Fitting a Helical Minibinder to ArsD

A binder for this site on ArsD, the arsenical resistance operon repressor from Lacticaseibacillus manihotivorans, faces a mixed surface. One helix and the loop after it display leucines, prolines and other nonpolar residues, interrupted by an asparagine. A second helix offers glycine and alanine near its start and acidic side chains farther along. The chemical problem is to cover the greasy parts without cutting polar groups off from water and leaving them unpaired.

The target sequence is: MKIVSCVPPEEKSPDWPLFQLLATNGAIPSVEFEAIVIRDRNDILRIPNAQVRFEAVHDGLDGFPIVLVDGVIKTRGRLLTGAEYEDLIDGLSIQGA

The starting binder, 63 residues long, is: NRAKIREMRRFLRFLRRLIRRLERFYRRDPSPALRRLIIQLKRFYREQRREYREEVAAEAASQ

Predicted structure:
């Protein structure tokens, strides 16, 4: 599973530093986290979803942050909640199952 | 404000649960990357707890 968070510059939510910690470590087996801070067109091109790339170019960043799970939009206008993290982690049997 | 304080408290409880879960997993399957993540999450938790305590103190002072 790959979780991508696409954020505007200077995102303030405490959920953002948490996501960055998860993204820098690769410590959770079977879950990859990637953080994309959208500053320019090259950042937009890295977004693994055509509709989200279109929105970033055409509508700007008003609908962001956007979280993608395996290329599919999970959230718009916010990052994942704690409950959403727990559901994703439990579904992957991180607890050693 | 009280709504913000409740939201911060809920986030702290979630961080504590996450850290405990990762520590249980670490005991069964140790790795340097997981150890680093747990250490960084504990530091982040302490930072968030400090901000929470400051917000609680500011709310009390405005009473």
């Amino acid at each position: 599973m790959k979780i991508v968070s696409c954020v505007p510059p200077e995102e303030k939510s405490p959920d953002w530093p948490l996501f960055q910690l998860l993204a820098t470590n690769g410590a959770i087996p079977s879950v990859e986290f990637e953080a994309i801070v959208i500053r320019d067109r090259n950042d937009i091109l890295r977004i693994p979803n055509a509709q989200v790339r279109f929105e970033a170019v055409h509508d700007g960043l008003d609908g962001f942050p956007i979280v993608l799970v395996d290329g599919v939009i999970k959230t718009r206008g916010r990052l994942l909640t704690g409950a959403e993290y727990e559901d994703l982690i439990d579904g992957l049997s991180i607890q050693g199952a | 404000n009280r709504a913000k304080i409740r939201e911060m408290r809920r986030f702290l409880r979630f961080l504590r649960r996450l850290i405990r879960r990762l520590e249980r997993f670490y005991r069964r399957d140790p790795s340097p990357a997981l150890r680093r993540l747990i250490i960084q999450l504990k530091r982040f938790y302490r930072e968030q707890r400090r901000e929470y305590r400051e917000e609680v103190a500011a709310e009390a002072a405005s009473q």

Every structure and binding effect here comes from computation, and none has been measured.

The binder meets the target with two helices. On the first, F11 rests on target P14 and L18, F14 spans target L18, G82, Y85 and E86, and R17 and R21 form salt bridges with target E86 and D90, respectively. On the second, A33, L34, L37, Q40 and F44 line the target from P17 to I28. Each variant is built on and compared with the template, meaning the best design so far.

Do F to V at position 25, L to V at position 34 and Q to Y at position 40 weaken predicted binding? Yes, severely. In the template, binder F25 lies against target P29 and I94, L34 against target A27, and Q40 touches target L21 while hydrogen bonding to target N25. The variant cannot be placed reliably, so its contacts are unknown. The valines may fall short of the loop, and tyrosine may not reproduce glutamine's hydrogen bond.

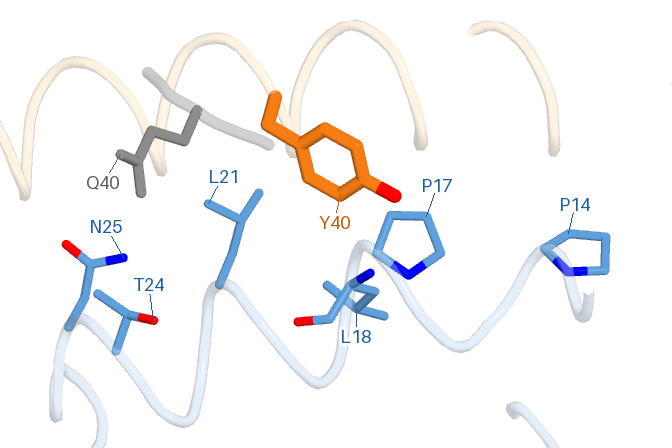
Q to Y at position 40, with the old side chain in gray, the new one in orange, and target residues including L21, T24 and N25 in blue. These views use one predicted model apiece and draw its polar contacts as dashes; only those that persist from model to model count as bonds in the text.

Say we introduce R to Q at position 10 and F to M at position 25. Gain, loss or no real change? A predicted gain, and this becomes the template. Neither residue at position 10 holds a steady contact. At position 25, the ring packed against target P29 and I94 gives way to a flexible chain that only grazes target I28 and P29. Lighter contact does not explain the improvement, and either mutation could be responsible.

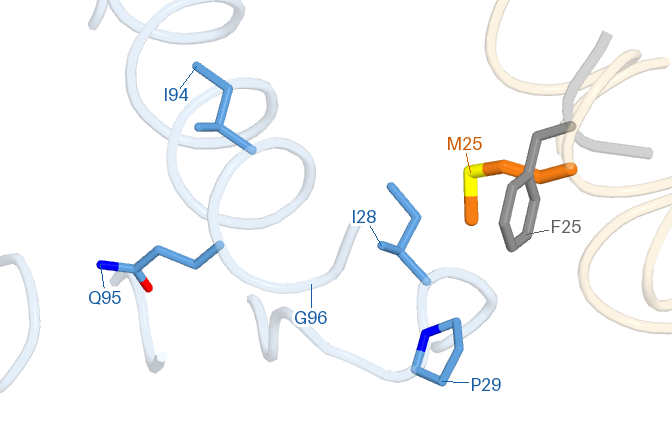
F to M at position 25, near target I28, P29 and I94.

How should a variant with F to D at position 11 and F to E at position 44 rank against the template? Far below it in predicted binding. Binder F11 covers target P14, D15 and L18, and F44 covers target P17, L18 and L21. With both replaced, no convincing complex emerges. Carboxylates are costly to bury against proline and leucine, and target D15 may also repel the new aspartate.

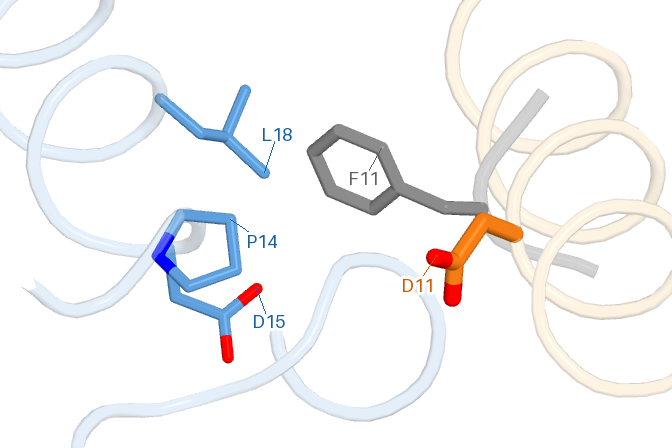
F to D at position 11, near target P14, D15 and L18.

L to M at position 22, L to W at position 41 and F to K at position 44: keep or toss? Toss, because modelled binding is much worse. Binder L22 normally meets target I28, L41 brushes target L18 and L21, and F44 sits on those same leucines and target P17. The variant has no dependable bound structure. Lysine plausibly brings charge onto a greasy patch, while tryptophan may crowd it.

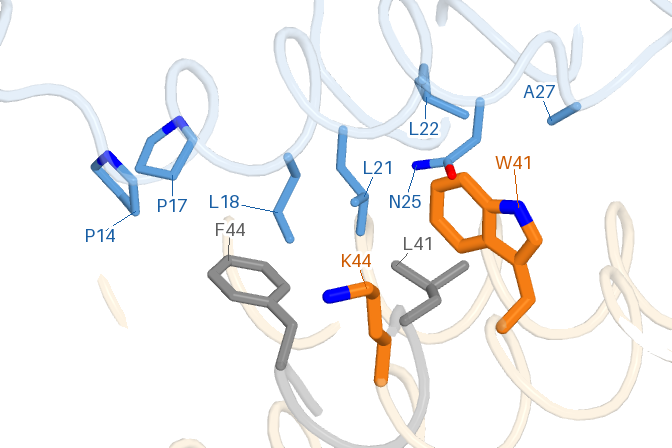
F to K at position 44 and L to W at position 41, with target residues including P17, L18 and L21.

Do L to Y at position 34 and L to Y at position 37 give better affinity than the template has? No, predicted affinity is far poorer. Both leucines touch target A27, and binder L37 also nestles among target L21, L22 and N25. The tyrosines' placement is uncertain, but a space that suits leucine probably has little room for a long ring tipped with a hydroxyl.

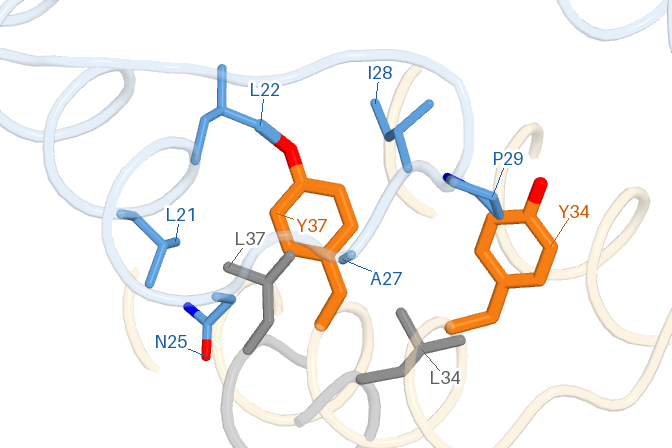
L to Y at positions 34 and 37, with target residues including L21, N25 and A27.

Are R to L at position 21 and L to R at position 41 expected to weaken binding? Yes, by a wide margin. Binder R21 makes a salt bridge with target D90 and a hydrogen bond to target S93, neither of which leucine can form. Arginine at position 41, meanwhile, puts a charge where leucine skims target L18 and L21. That could be costly, although this variant yields no trustworthy arrangement and cannot alone apportion the blame.

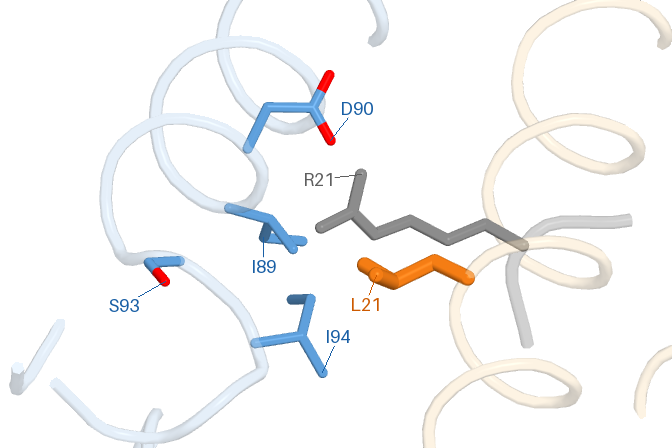
R to L at position 21, near target I89, D90, S93 and I94.

Suppose the binder takes F to D at position 14, R to Q at position 20 and I to V at position 38. Does binding rise, fall or hold steady? It rises greatly in the prediction, and all three mutations enter the template. Positions 20 and 38 have no consistent target contact before or after. Where binder F14 stretched across target L18, G82, Y85 and E86, D14 sits against target G82 and A83.

The neighbors adjust too. Binder L18 now packs against target G82 and Y85, and binder R17 against target E86, while binder F11 and L15 lose their contacts with target L18. One reading is that a smaller side chain lets the binder settle against the target helix beginning at G82. Helix starts also expose backbone NH groups that tend to suit short, oxygen-bearing side chains. Position 14 is thus the likeliest source of the gain, though its effect is not isolated.

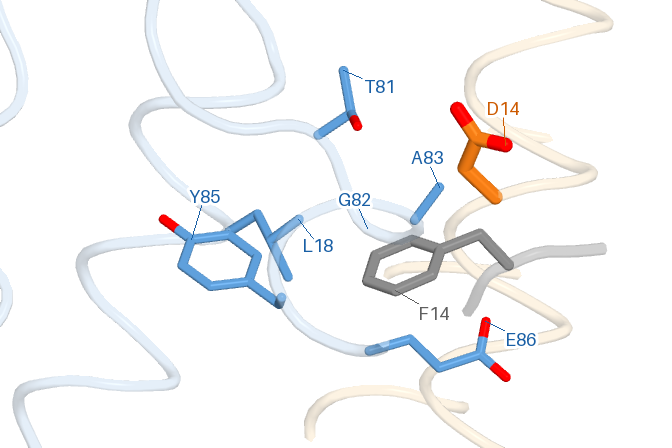
F to D at position 14, with target residues including G82, A83, Y85 and E86.

Where does a variant with D to N at position 14, L to K at position 18 and M to L at position 25 rank? Far below the template in computed binding. It alters binder D14 on target G82 and A83, binder L18 on target G82 and Y85, and binder M25, which lightly touches target I28, P29 and I89. No reliable docking results. Two of the swaps are conservative, so suspicion falls mainly on lysine, which puts a charge in a packed position.

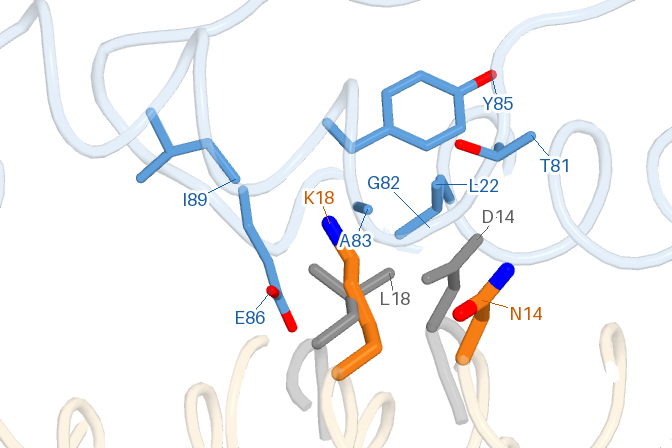
L to K at position 18 and D to N at position 14, with target residues including G82, A83 and Y85.

F to L at position 44 and Q to V at position 48: worth keeping? Either way, predicted binding is about the same, and the template stays. Leucine reaches target P17, L18 and L21 just as phenylalanine does, suggesting that this patch needs nonpolar bulk more than an aromatic ring. Position 48 grazes target P14 in both designs. Elsewhere, binder F11 regains target L18 and binder L37 loses target I28.

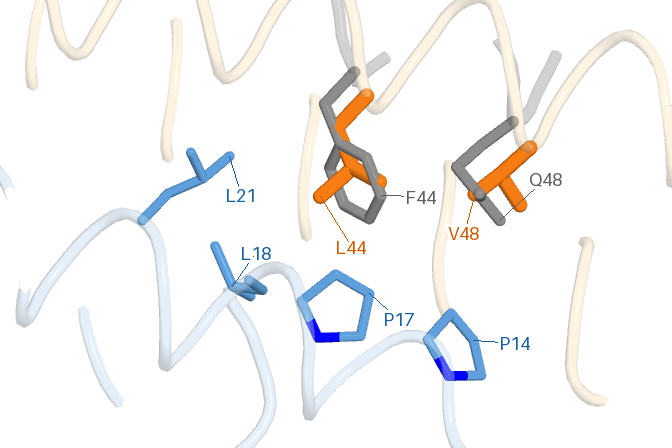
F to L at position 44 and Q to V at position 48, near target P14, P17, L18 and L21.

Does affinity improve with R to A at position 9, D to N at position 29 and E to Y at position 59? No, it is predicted to be about equal, so none is carried forward. These sites lie on the binder's first helix, connecting loop and second helix, respectively. Each loses a charge, but none engages the target steadily in either form.

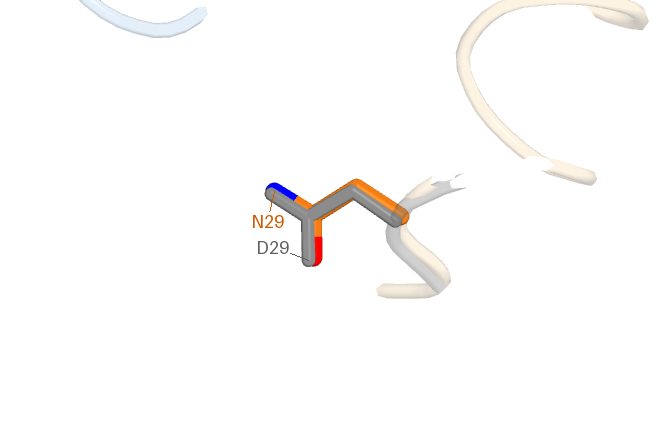
D to N at position 29, with no target residue close enough to draw.

Will I to V at position 5 and R to I at position 13 weaken binding? No, modelled binding looks unaffected, and the template stands. Both belong to the binder's first helix, and neither has a lasting target contact before or after. Even immediately beside an interface residue such as binder D14, a position can apparently accept quite different chemistry.

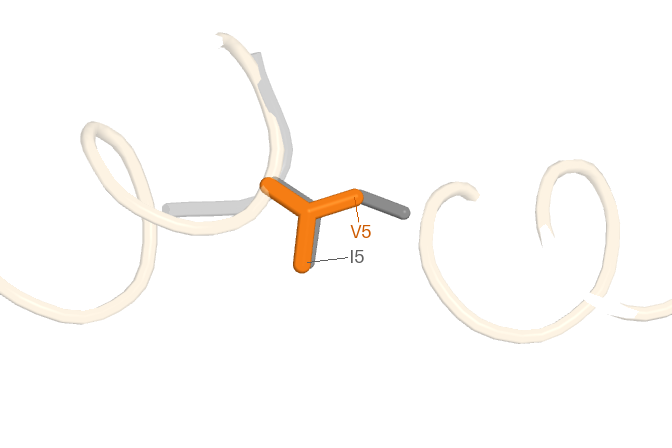
I to V at position 5, with no target residue within drawing range.

Say we combine F to L at position 44 with A to L at position 60. Gain, loss or neither? Neither, by prediction, so the template is retained. Binder L44 again preserves the packing against target P17, L18 and L21, while position 60 stays out of the interface. Seeing this with a different companion mutation strengthens the case that leucine can stand in for the ring.

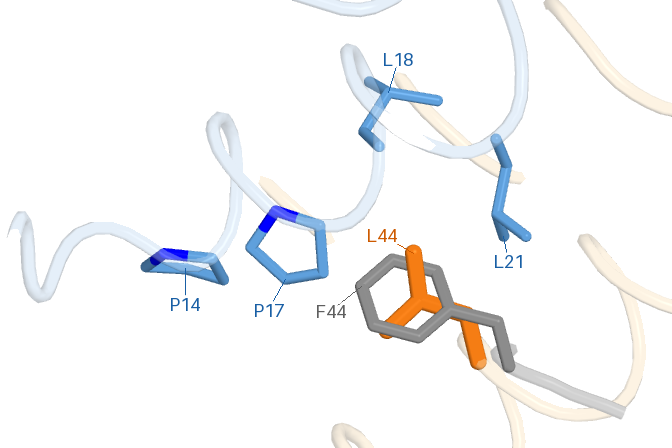
F to L at position 44, near target P17, L18 and L21.

How does R to L at position 21, paired with F to L at position 44, compare with the template? Its computed binding is about level, and it is not adopted. Binder L44 keeps the usual contacts. Binder L21 gives up the salt bridge to target D90 but lies against target E86, I89 and D90, perhaps compensating through packing. The bridge looks dispensable here, which points to arginine at position 41 as the earlier problem, although the template has changed since then.

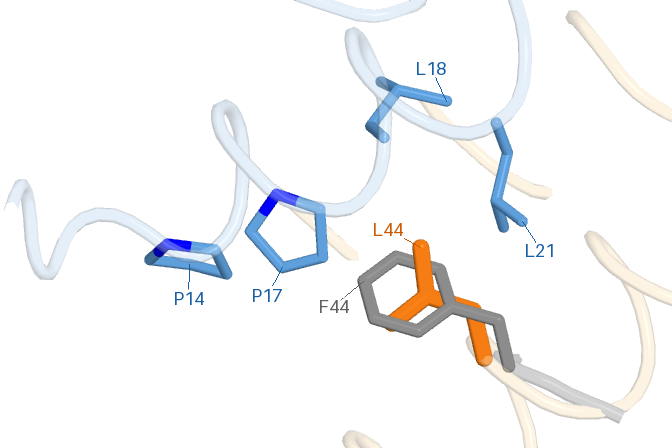
F to L at position 44, alongside target P14, P17, L18 and L21.

L to P at position 37 and F to W at position 44: keep or toss? Toss, as predicted binding drops sharply. Tryptophan still covers target P17, L18 and L21. Proline, however, retains only target N25 and A27, losing leucine's contacts with target L21, L22 and I28. Nearby, binder L22 leaves target I28 and A33 leaves target A27, while binder M25 and L34 pick up target P29 and R21 picks up target I89. Proline is short and disrupts helical hydrogen bonding, making it the likelier cause, though tryptophan may contribute.

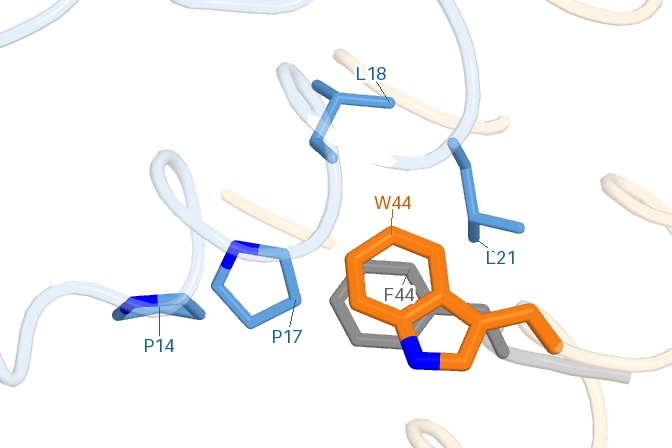
F to W at position 44, near target P14, P17, L18 and L21.

Do M to L at position 25, L to F at position 37 and F to V at position 44 raise affinity? No, the expected affinity is much lower, with no well-defined complex. In the template, binder M25 only skims the target, L37 fits among target L21, L22, N25, A27 and I28, and F44 covers target P17, L18 and L21. Phenylalanine may overfill the space at position 37, and valine may be too short at position 44.

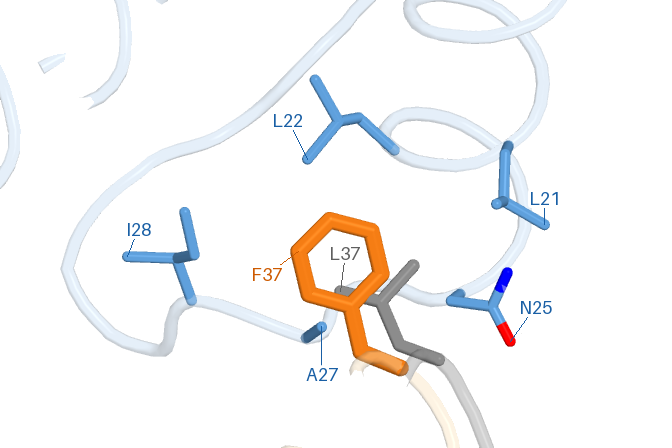
L to F at position 37, near target L21, L22, N25, A27 and I28.

Is binding weakened by N to S at position 1, D to N at position 29 and E to A at position 54? No, it is essentially unchanged in the model, and the template remains. These residues sit at the binder's tip, in its loop and on its second helix. Old and new side chains alike lack stable target contacts, which fits the neutral result.

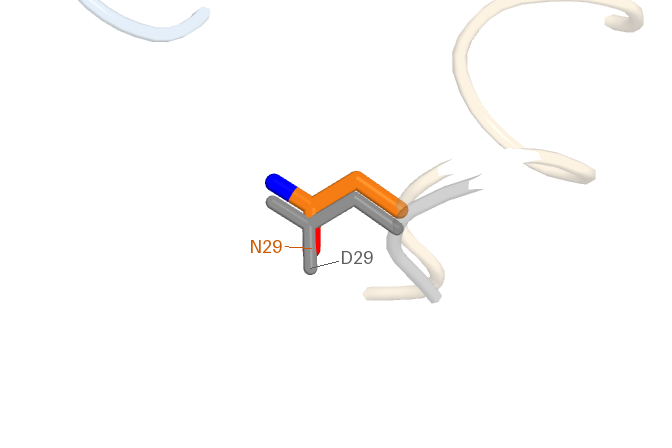
D to N at position 29, with no target residue near enough to show.

Suppose we make D to T at position 14 and Q to I at position 48. Gain, loss or no real change? No real change is predicted, so neither is kept. Threonine sits against target G82 and A83 as aspartate does, and isoleucine loses only a glancing contact with target P14. Negative charge therefore seems unnecessary at position 14, where small size, perhaps with polarity, better explains what works.

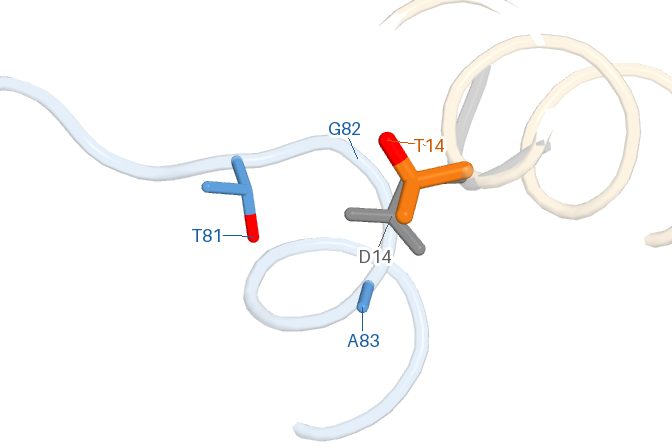
D to T at position 14, near target T81, G82 and A83.

The best design overall carries R to Q at position 10, F to D at position 14, R to Q at position 20, F to M at position 25 and I to V at position 38. It is predicted to bind far better than the starting design, and its interface is modelled with confidence.

Its sequence is: NRAKIREMRQFLRDLRRLIQRLERMYRRDPSPALRRLVIQLKRFYREQRREYREEVAAEAASQ

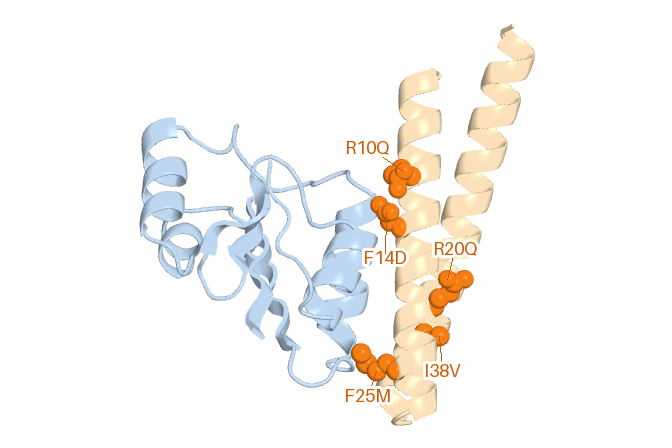
The whole final complex, with the target in pale blue, the binder in pale orange and side chains that differ from the start as orange spheres.

Against this target, the predictions favor a nonpolar face of well-matched size along target P14 to I28. Binder L37 is central, supported by F11, L22, A33, L34 and L41, with either phenylalanine or leucine at position 44 and Q40 hydrogen bonding to target N25. Against the other target helix, they favor a small residue such as aspartate or threonine at binder position 14 and leucine at position 18. Binder R17 and R21 pair with target E86 and D90, though leucine also serves at position 21.

The predictions disfavor variants with charges at binder positions 11, 18, 41 or 44, or with an aromatic ring or proline at position 37. Those mutations all came with others, so each warning is an inference. Positions away from the interface appear much more forgiving than the face that meets the target's leucines.